A minibinder against holo-[acyl-carrier-protein] synthase

The target was holo-[acyl-carrier-protein] synthase from Chloroflexota, or possibly one domain of it: MTNAIGVDIIENHRIELAIQKHGSRFLNRVFTSQELQYCKGRIPSLAVRWAAKESVGKAFGTGISGISFTDIEVVCDEHGKPFIVLHGNAKRLASEKGFNTVHVSLSHTRETSIAFVVID

The starting design was a 66-residue minibinder: SEAEEKVQKLMRKMAKIAQKFMKKNPHPTPKQIKKLKKELKKYAKKIVKILGGDPDDDVKVVVEVH

Predicted starting complex, target first:
Amino acid sequence: MTNAIGVDIIENHRIELAIQKHGSRFLNRVFTSQELQYCKGRIPSLAVRWAAKESVGKAFGTGISGISFTDIEVVCDEHGKPFIVLHGNAKRLASEKGFNTVHVSLSHTRETSIAFVVID
Amino acid sequence: SEAEEKVQKLMRKMAKIAQKFMKKNPHPTPKQIKKLKKELKKYAKKIVKILGGDPDDDVKVVVEVH
Repeated sequence: MTNAIGVDIIENHRIELAIQKHGSRFLNRVFTSQELQYCKGRIPSLAVRWAAKESVGKAFGTGISGISFTDIEVVCDEHGKPFIVLHGNAKRLASEKGFNTVHVSLSHTRETSIAFVVID
Repeated sequence: SEAEEKVQKLMRKMAKIAQKFMKKNPHPTPKQIKKLKKELKKYAKKIVKILGGDPDDDVKVVVEVH
């Protein structure tokens, strides 16, 4: 159980600007192909996933060394409920720290995206 | 599970608080963010207790507005 809860808040427009400036380089660096397929270019969906990845780093408590954004994947079930799948170095770090469950809550409006993460 | 549902309910409450805060304060000052952290910490302690931790330990809410 970590004693840190990560909260990341971003204006959706900031993600739109990053896409305008960097295009597919930004998208592929940050999001998995499954995330891009699910989001279908919707900026709030992308922004809230970016915030979720940042929040996982905060909840780890010691920072994320050697972890890419694509090592932290937001997956939605058939009802749209989000959960986190860890890959690569993020999965290794979670195993080393004895983390069991990454709890996530995602919220977005047209303008603002917020992610909350706590690790059990 | 019951514990996970309770945690998710509390996290949804925190999300509503944070969204209302951002609507009122779209470019929040450090002082305003500190107040948000304090309010969210009340819910964070409840979550820690549900997950089997000690809510009286130093529970930290790390907030970043990008």

The site lay mainly on the target's β-strands. The binder's single strand, residues 60 to 66, paired through backbone hydrogen bonds with target Asn3, Ile5, Val7 and Ile9, near the charged target residues Asp8, Glu54 and Lys58. Its two helices covered a largely hydrophobic face formed by target Ile5, Ile9, Ile114, Phe116 and Val118, along with His103, Ser105 and Ser107.

All structures and changes in binding were computed, and none was measured. Each variant was made from the baseline, the best design up to that point, and compared with it.

1. With Q19Y, D58N and E64S, predicted binding was greatly reduced. The model could not place this variant reliably, so its contacts offered no explanation. In the baseline, binder Gln19 had hydrogen-bonded to target Ser107, Asp58 had made a backbone hydrogen bond to target Asn3, and Glu64 had formed a salt bridge with target Lys58. No single replacement could be blamed, and the starting design stayed.

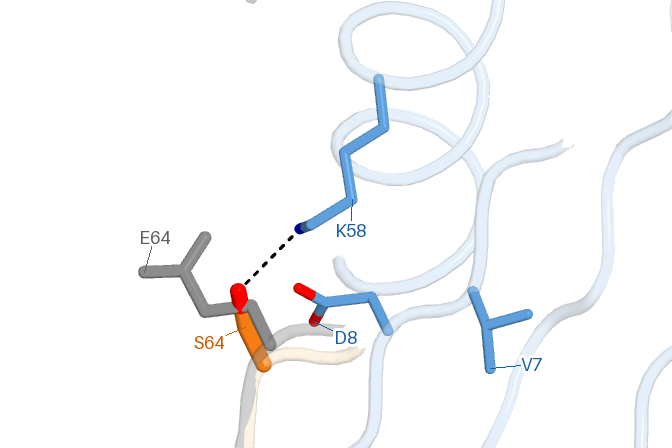
E64S beside target Val7, Asp8 and Lys58, with the old side chain gray, the new one orange and target residues blue. Only one of the repeated predictions is pictured each time, with dashes for its possible hydrogen bonds; only those that persist from model to model count as bonds in the text.

2. Q19F and V62L gave a higher predicted affinity. Binder Phe19 gave up the glutamine's hydrogen bonds to target Ser107 and laid its ring against Ser107, His108, Thr109, Thr112 and Ile114. Binder Leu62 kept the valine's strand pairing and its contact with target Lys58. The broader packing at position 19 was the likelier source of the gain, though it was not tested alone. Both replacements entered the baseline.

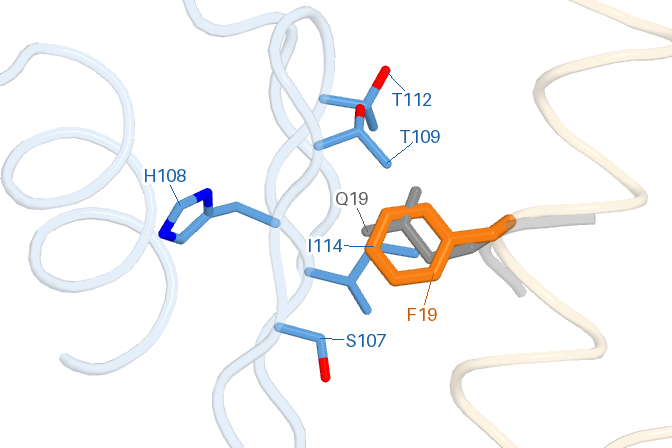
Q19F with target Ser107, His108, Thr109, Thr112 and Ile114.

3. The variant carrying V63I and E64W was less likely to bind, by the model. Binder Ile63 touched target Val7, as the valine had. Binder Trp64 kept the backbone pairing but lost the salt bridge, resting instead against target Asp8 and Lys58, and binder Leu62 lost contact with that lysine. A bulky, mostly nonpolar ring may have been a poor neighbour for these charges. Neither replacement was kept.

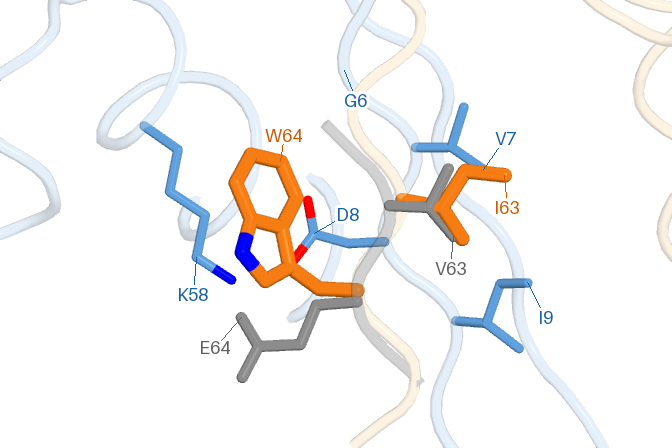
E64W and V63I with target Val7, Asp8, Ile9 and Lys58.

4. L40I, L51F and D58S lowered predicted affinity sharply. Binder Ile40 sat closer to target Val7 and Phe116, Phe51 added target Asn3 to the leucine's partners, and Ser58 only grazed that asparagine. In the first helix, however, binder Glu4 lost a salt bridge to target Lys81, Gln8 its hydrogen bond to the backbone of target Val104, and Ala15 its contact with target Phe116. Repacking one helix may have displaced the other. The baseline stood.

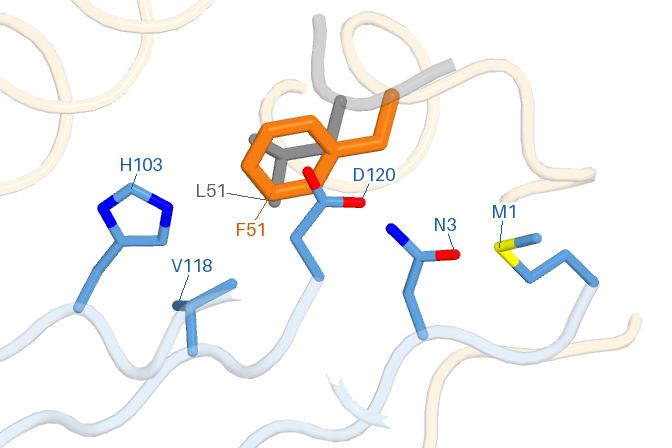
L51F among target Met1, Asn3, His103, Val118 and Asp120.

5. After D58Y and E64R, predicted binding was much reduced. Binder Tyr58 made a backbone hydrogen bond to target Asn3, while Arg64 retained only its strand pairing. Arginine might have been expected to suit target Asp8 and Glu54, but it bridged to neither, and it removed the attraction to target Lys58. That loss plausibly contributed, and the variant was dropped.

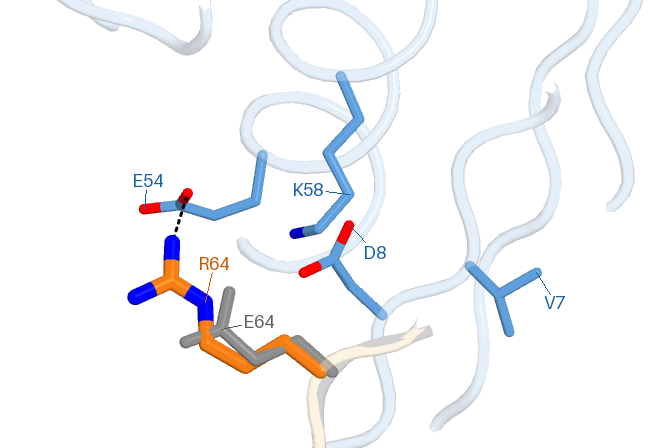
E64R near target Val7, Asp8, Glu54 and Lys58.

6. For M14I with M22I, predicted affinity was lower. The binder's new isoleucines met the same target residues as the methionines, Phe116 and Ile9 respectively, but the surrounding packing shifted. Binder Ala18 and Ile47 gained contacts, whereas Ala15 left target Phe116 and Ala44 left target Ile5. Flexible methionine may have followed this surface better than β-branched isoleucine. Both methionines stayed.

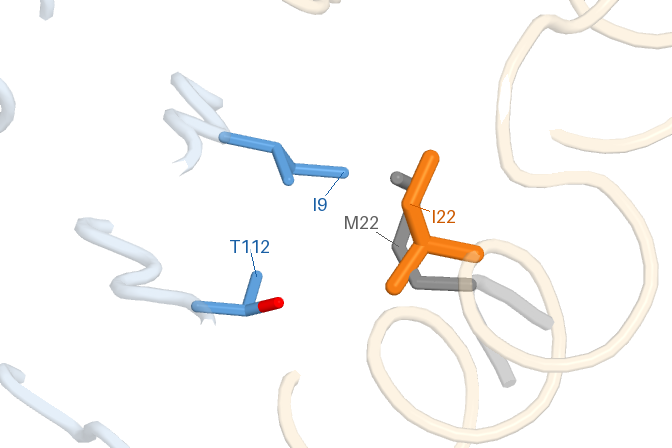
M22I beside target Ile9 and Thr112.

7. V7H and K60L made the design far less likely to bind, by the model. Binder His7 gained a hydrogen bond to target His103, and Leu60 kept its backbone pairing while reaching target Ala4. The only contact lost was between binder Met11 and target His103. These modest changes did not explain so large a fall. The baseline was retained.

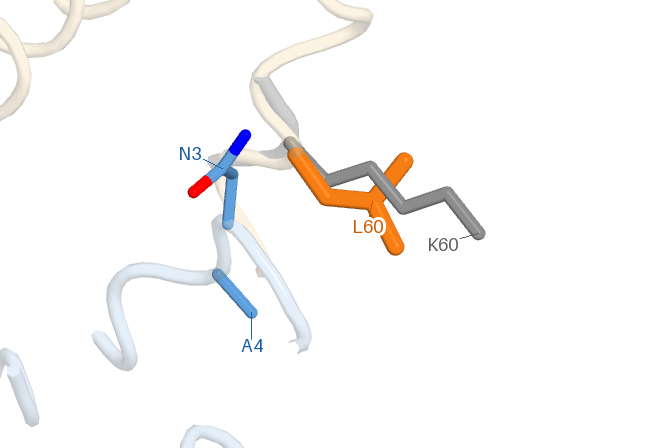
K60L next to target Asn3 and Ala4.

8. E4Q, M14R, H27Y and D58G together greatly reduced predicted binding, and no dependable arrangement of the complex emerged. The replacements removed the charge that had paired binder Glu4 with target Lys81, and introduced one where binder Met14 had lain on target Phe116. Either could have been costly, while binder positions 27 and 58 had scarcely reached the target. None was carried forward.

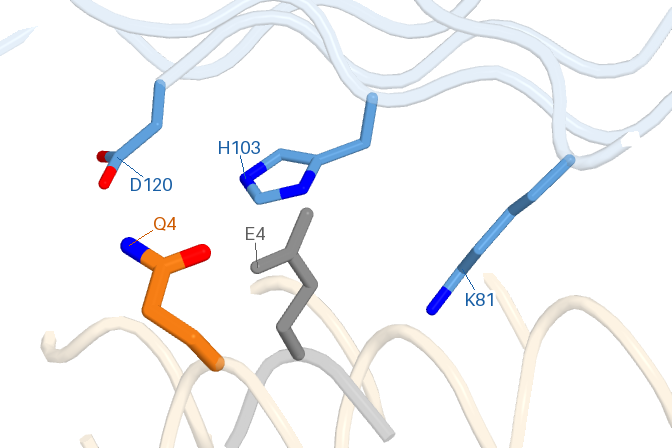
E4Q with target Lys81, His103 and Asp120.

9. With M11Y, L62Y and H66F, predicted affinity was far lower. Binder Tyr11 reached target Val118 but lost His103 and Val104, and binder Gln8 lost its hydrogen bond to target Val104. Binder Tyr62 kept the leucine's contacts. Binder Phe66 extended the backbone pairing to target Glu11, but its ring could not hydrogen-bond to target Asp8 as histidine had. The lost side-chain hydrogen bonds may have outweighed the gains, and the baseline held.

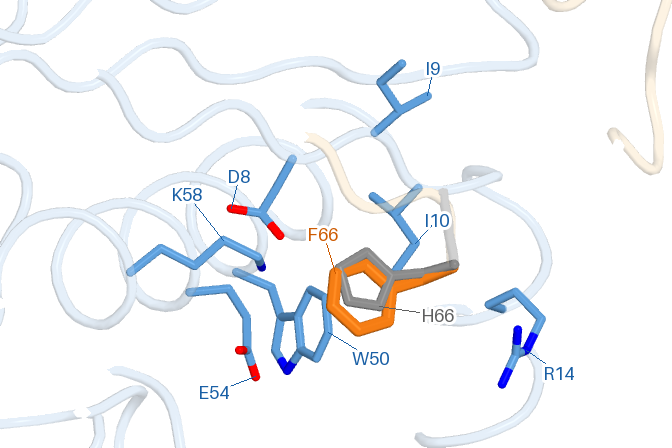
H66F among target Asp8, Ile10, Arg14, Trp50 and Glu54.

10. The variant with D58E, K60N and E64L was much less likely to bind, by the model, and was discarded. Its position on the target was too uncertain for contacts to be read. Leucine at binder position 64 could offer target Lys58 neither a charge nor a hydrogen bond, and asparagine at 60 is a relatively poor strand former, but both explanations remained conjecture.

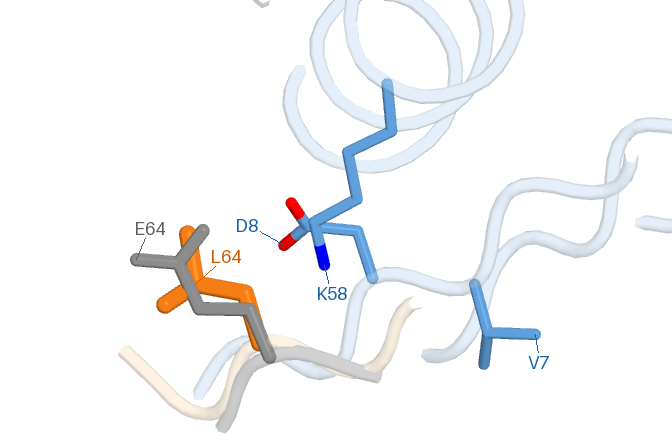
E64L near target Val7, Asp8 and Lys58.

11. A18I, F19M and L51V strongly reduced predicted binding. Binder Ile18 pressed more closely on target Ile9 and Ile114, but binder Met19 no longer reached target Thr112. The shorter Val51 of the binder lost target His103 and Val118, keeping only Asp120. Thinner packing at these positions probably cost more than the isoleucine supplied, and the baseline was kept.

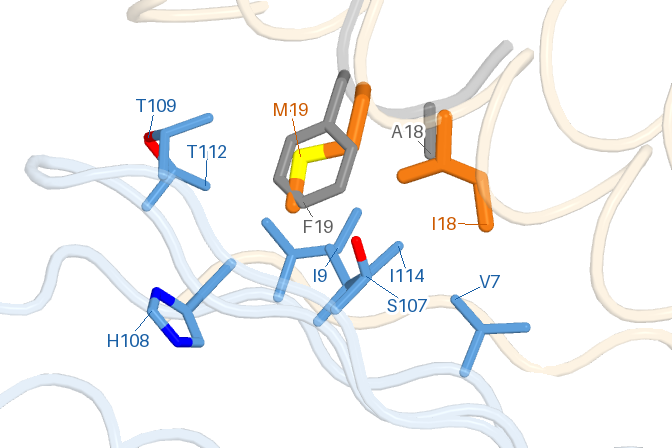
F19M and A18I with target Ile9, Ser107, His108, Thr109, Thr112 and Ile114.

12. L51K, V65I and H66N gave a much lower predicted affinity, and the model settled on no trustworthy complex. Lysine brought a charge where binder Leu51 had covered target Val118, a possible penalty even with target Asp120 nearby. Asparagine lacked the ring with which binder His66 had met target Ile10 and Trp50. The effects could not be separated, and all three replacements were dropped.

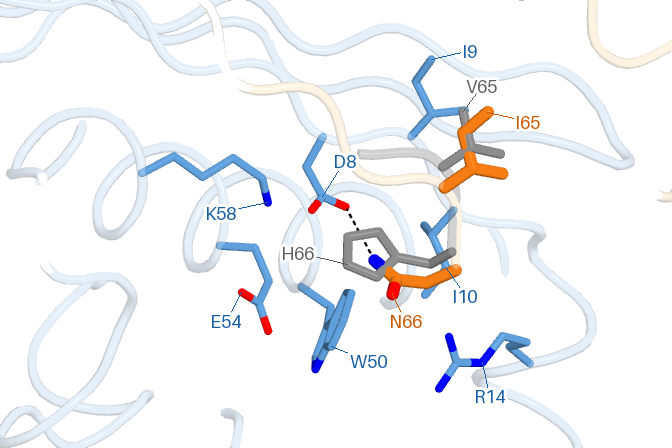
H66N and V65I with target Asp8, Ile9, Ile10, Trp50 and Glu54.

13. With M11F, A15I and D58N, predicted binding was improved. Binder Phe11 kept target His103, Val104, Ser105 and Phe116 and added Val118. The tyrosine of variant 9 had lost His103 and Val104, which suggested that a ring fitted here better without a hydroxyl. Binder Ile15 held target Phe116 and extended to Ser105 and Ser107, while binder Ala18 and Leu40 also closed on that phenylalanine. Binder Asn58 stayed peripheral, although its neighbour Asp57 gained a backbone hydrogen bond to target Asn3. Fuller coverage of the sheet was the probable benefit, and all three replacements joined the baseline.

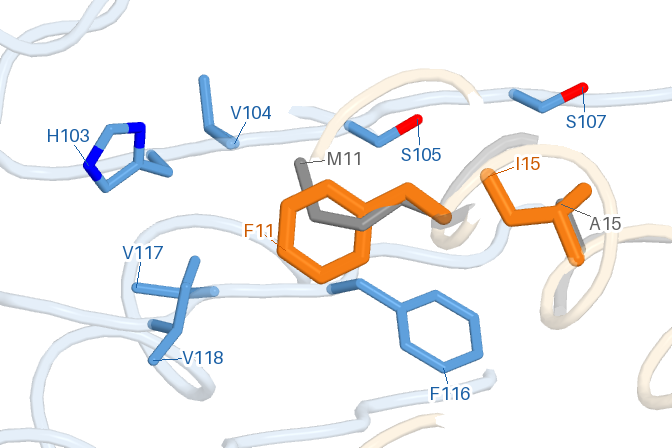
M11F and A15I with target His103, Val104, Ser105, Ser107, Phe116 and Val118.

14. E4A, K42P, D57G and E64S led to a higher predicted affinity. Binder Ser64 exchanged the salt bridge with target Lys58 for a hydrogen bond, and removed a negative charge from beside target Asp8 and Glu54. Along the strand, binder Lys60 now touched target Ala4, and binder His66 traded a backbone hydrogen bond to target Arg14 for pairing with Glu11. Binder Ala4 lost the salt bridge to target Lys81, Gly57 lost the bond to target Asn3, and Pro42 lay off the interface. Relief of repulsion was a plausible cause, but E64S had also appeared in variant 1, so serine did not ensure a gain. All four replacements were carried forward.

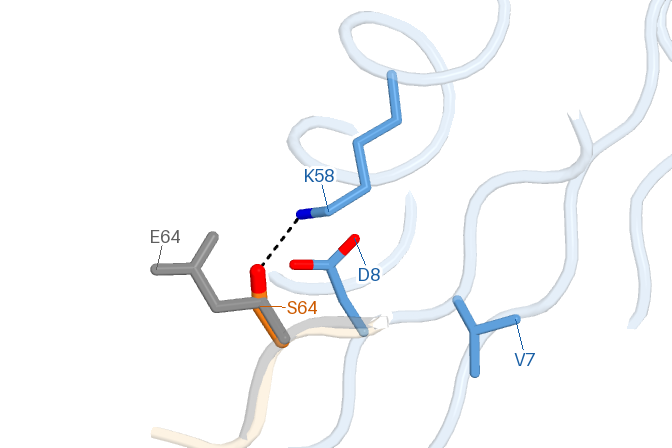
E64S with target Val7, Asp8 and Lys58.

15. A4T, Q8M, L51H and K60Y left the design far less likely to bind, by the model, with no reliable placement on the target. Methionine could not reproduce the hydrogen bond from binder Gln8 to the backbone of target Val104. Histidine put a polar ring where binder Leu51 had nestled among target Met1, His103, Val118 and Asp120. Either may have contributed, and the baseline remained.

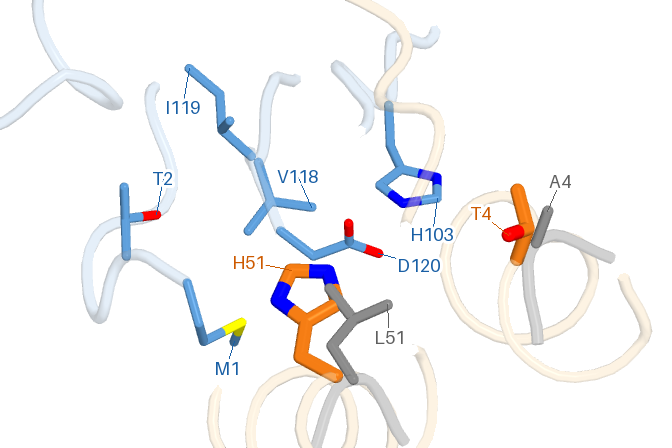
L51H and A4T, with the variant laid onto the earlier design's pose, beside target Met1, His103, Val118 and Asp120.

16. After K9A, Q32D and K46E, predicted binding was essentially unchanged. None of these binder positions made lasting contact with the target before or after, which probably explained why the shift toward negative charge was tolerated. The replacements were not adopted.

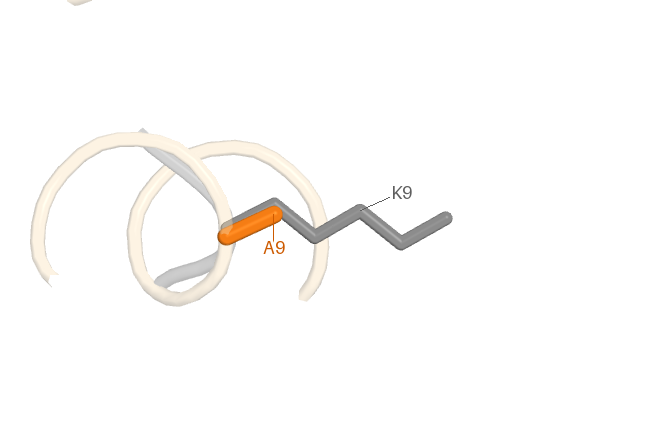
K9A, with no target residue close enough to be drawn.

The best design was variant 14, which carried E4A, M11F, A15I, Q19F, K42P, D57G, D58N, V62L and E64S. Its interface was modelled with confidence, and its predicted affinity was far higher than that of the starting design.

Its sequence was: SEAAEKVQKLFRKMIKIAFKFMKKNPHPTPKQIKKLKKELKPYAKKIVKILGGDPDGNVKVLVSVH

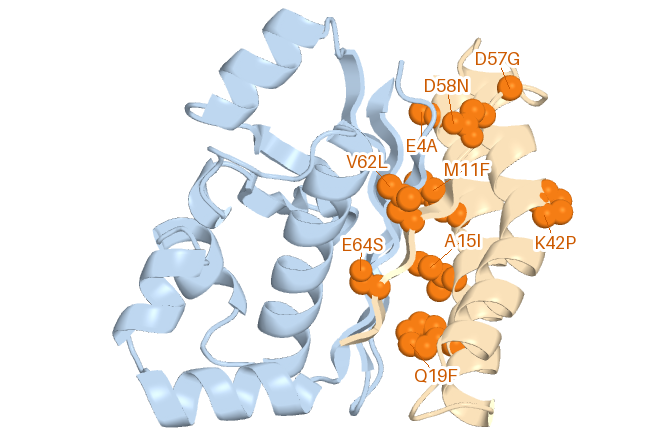
The whole final complex, with the target pale blue, the binder pale orange and the side chains that differ from the start as orange spheres.

The predictions favored a binder that paired a strand with target residues 3 to 11 and covered the adjoining sheet with nonpolar side chains. On the binder's first helix, that meant phenylalanine at 11, spanning target His103 to Ser105 and Phe116 to Val118, isoleucine at 15, and phenylalanine at 19, beside target Thr109 and Ile114. Flexible methionines at binder positions 14 and 22 completed the packing, and Gln8 supplied a hydrogen bond to the target backbone. On the second helix, leucine was preferred at 51, where aromatic, shorter, charged and polar replacements all accompanied large predicted losses.

Along the binder's strand, the favored pattern was lysine at 60, aliphatic residues at 62, 63 and 65, a small neutral hydrogen-bonding residue at 64 for target Lys58, and histidine at 66 for target Asp8 and Trp50. The predictions argued against bulky nonpolar or positive side chains at 64, charges on the hydrophobic face, and added bulk that cost the Gln8 hydrogen bond. Because every variant combined replacements, each of these preferences remained an inference.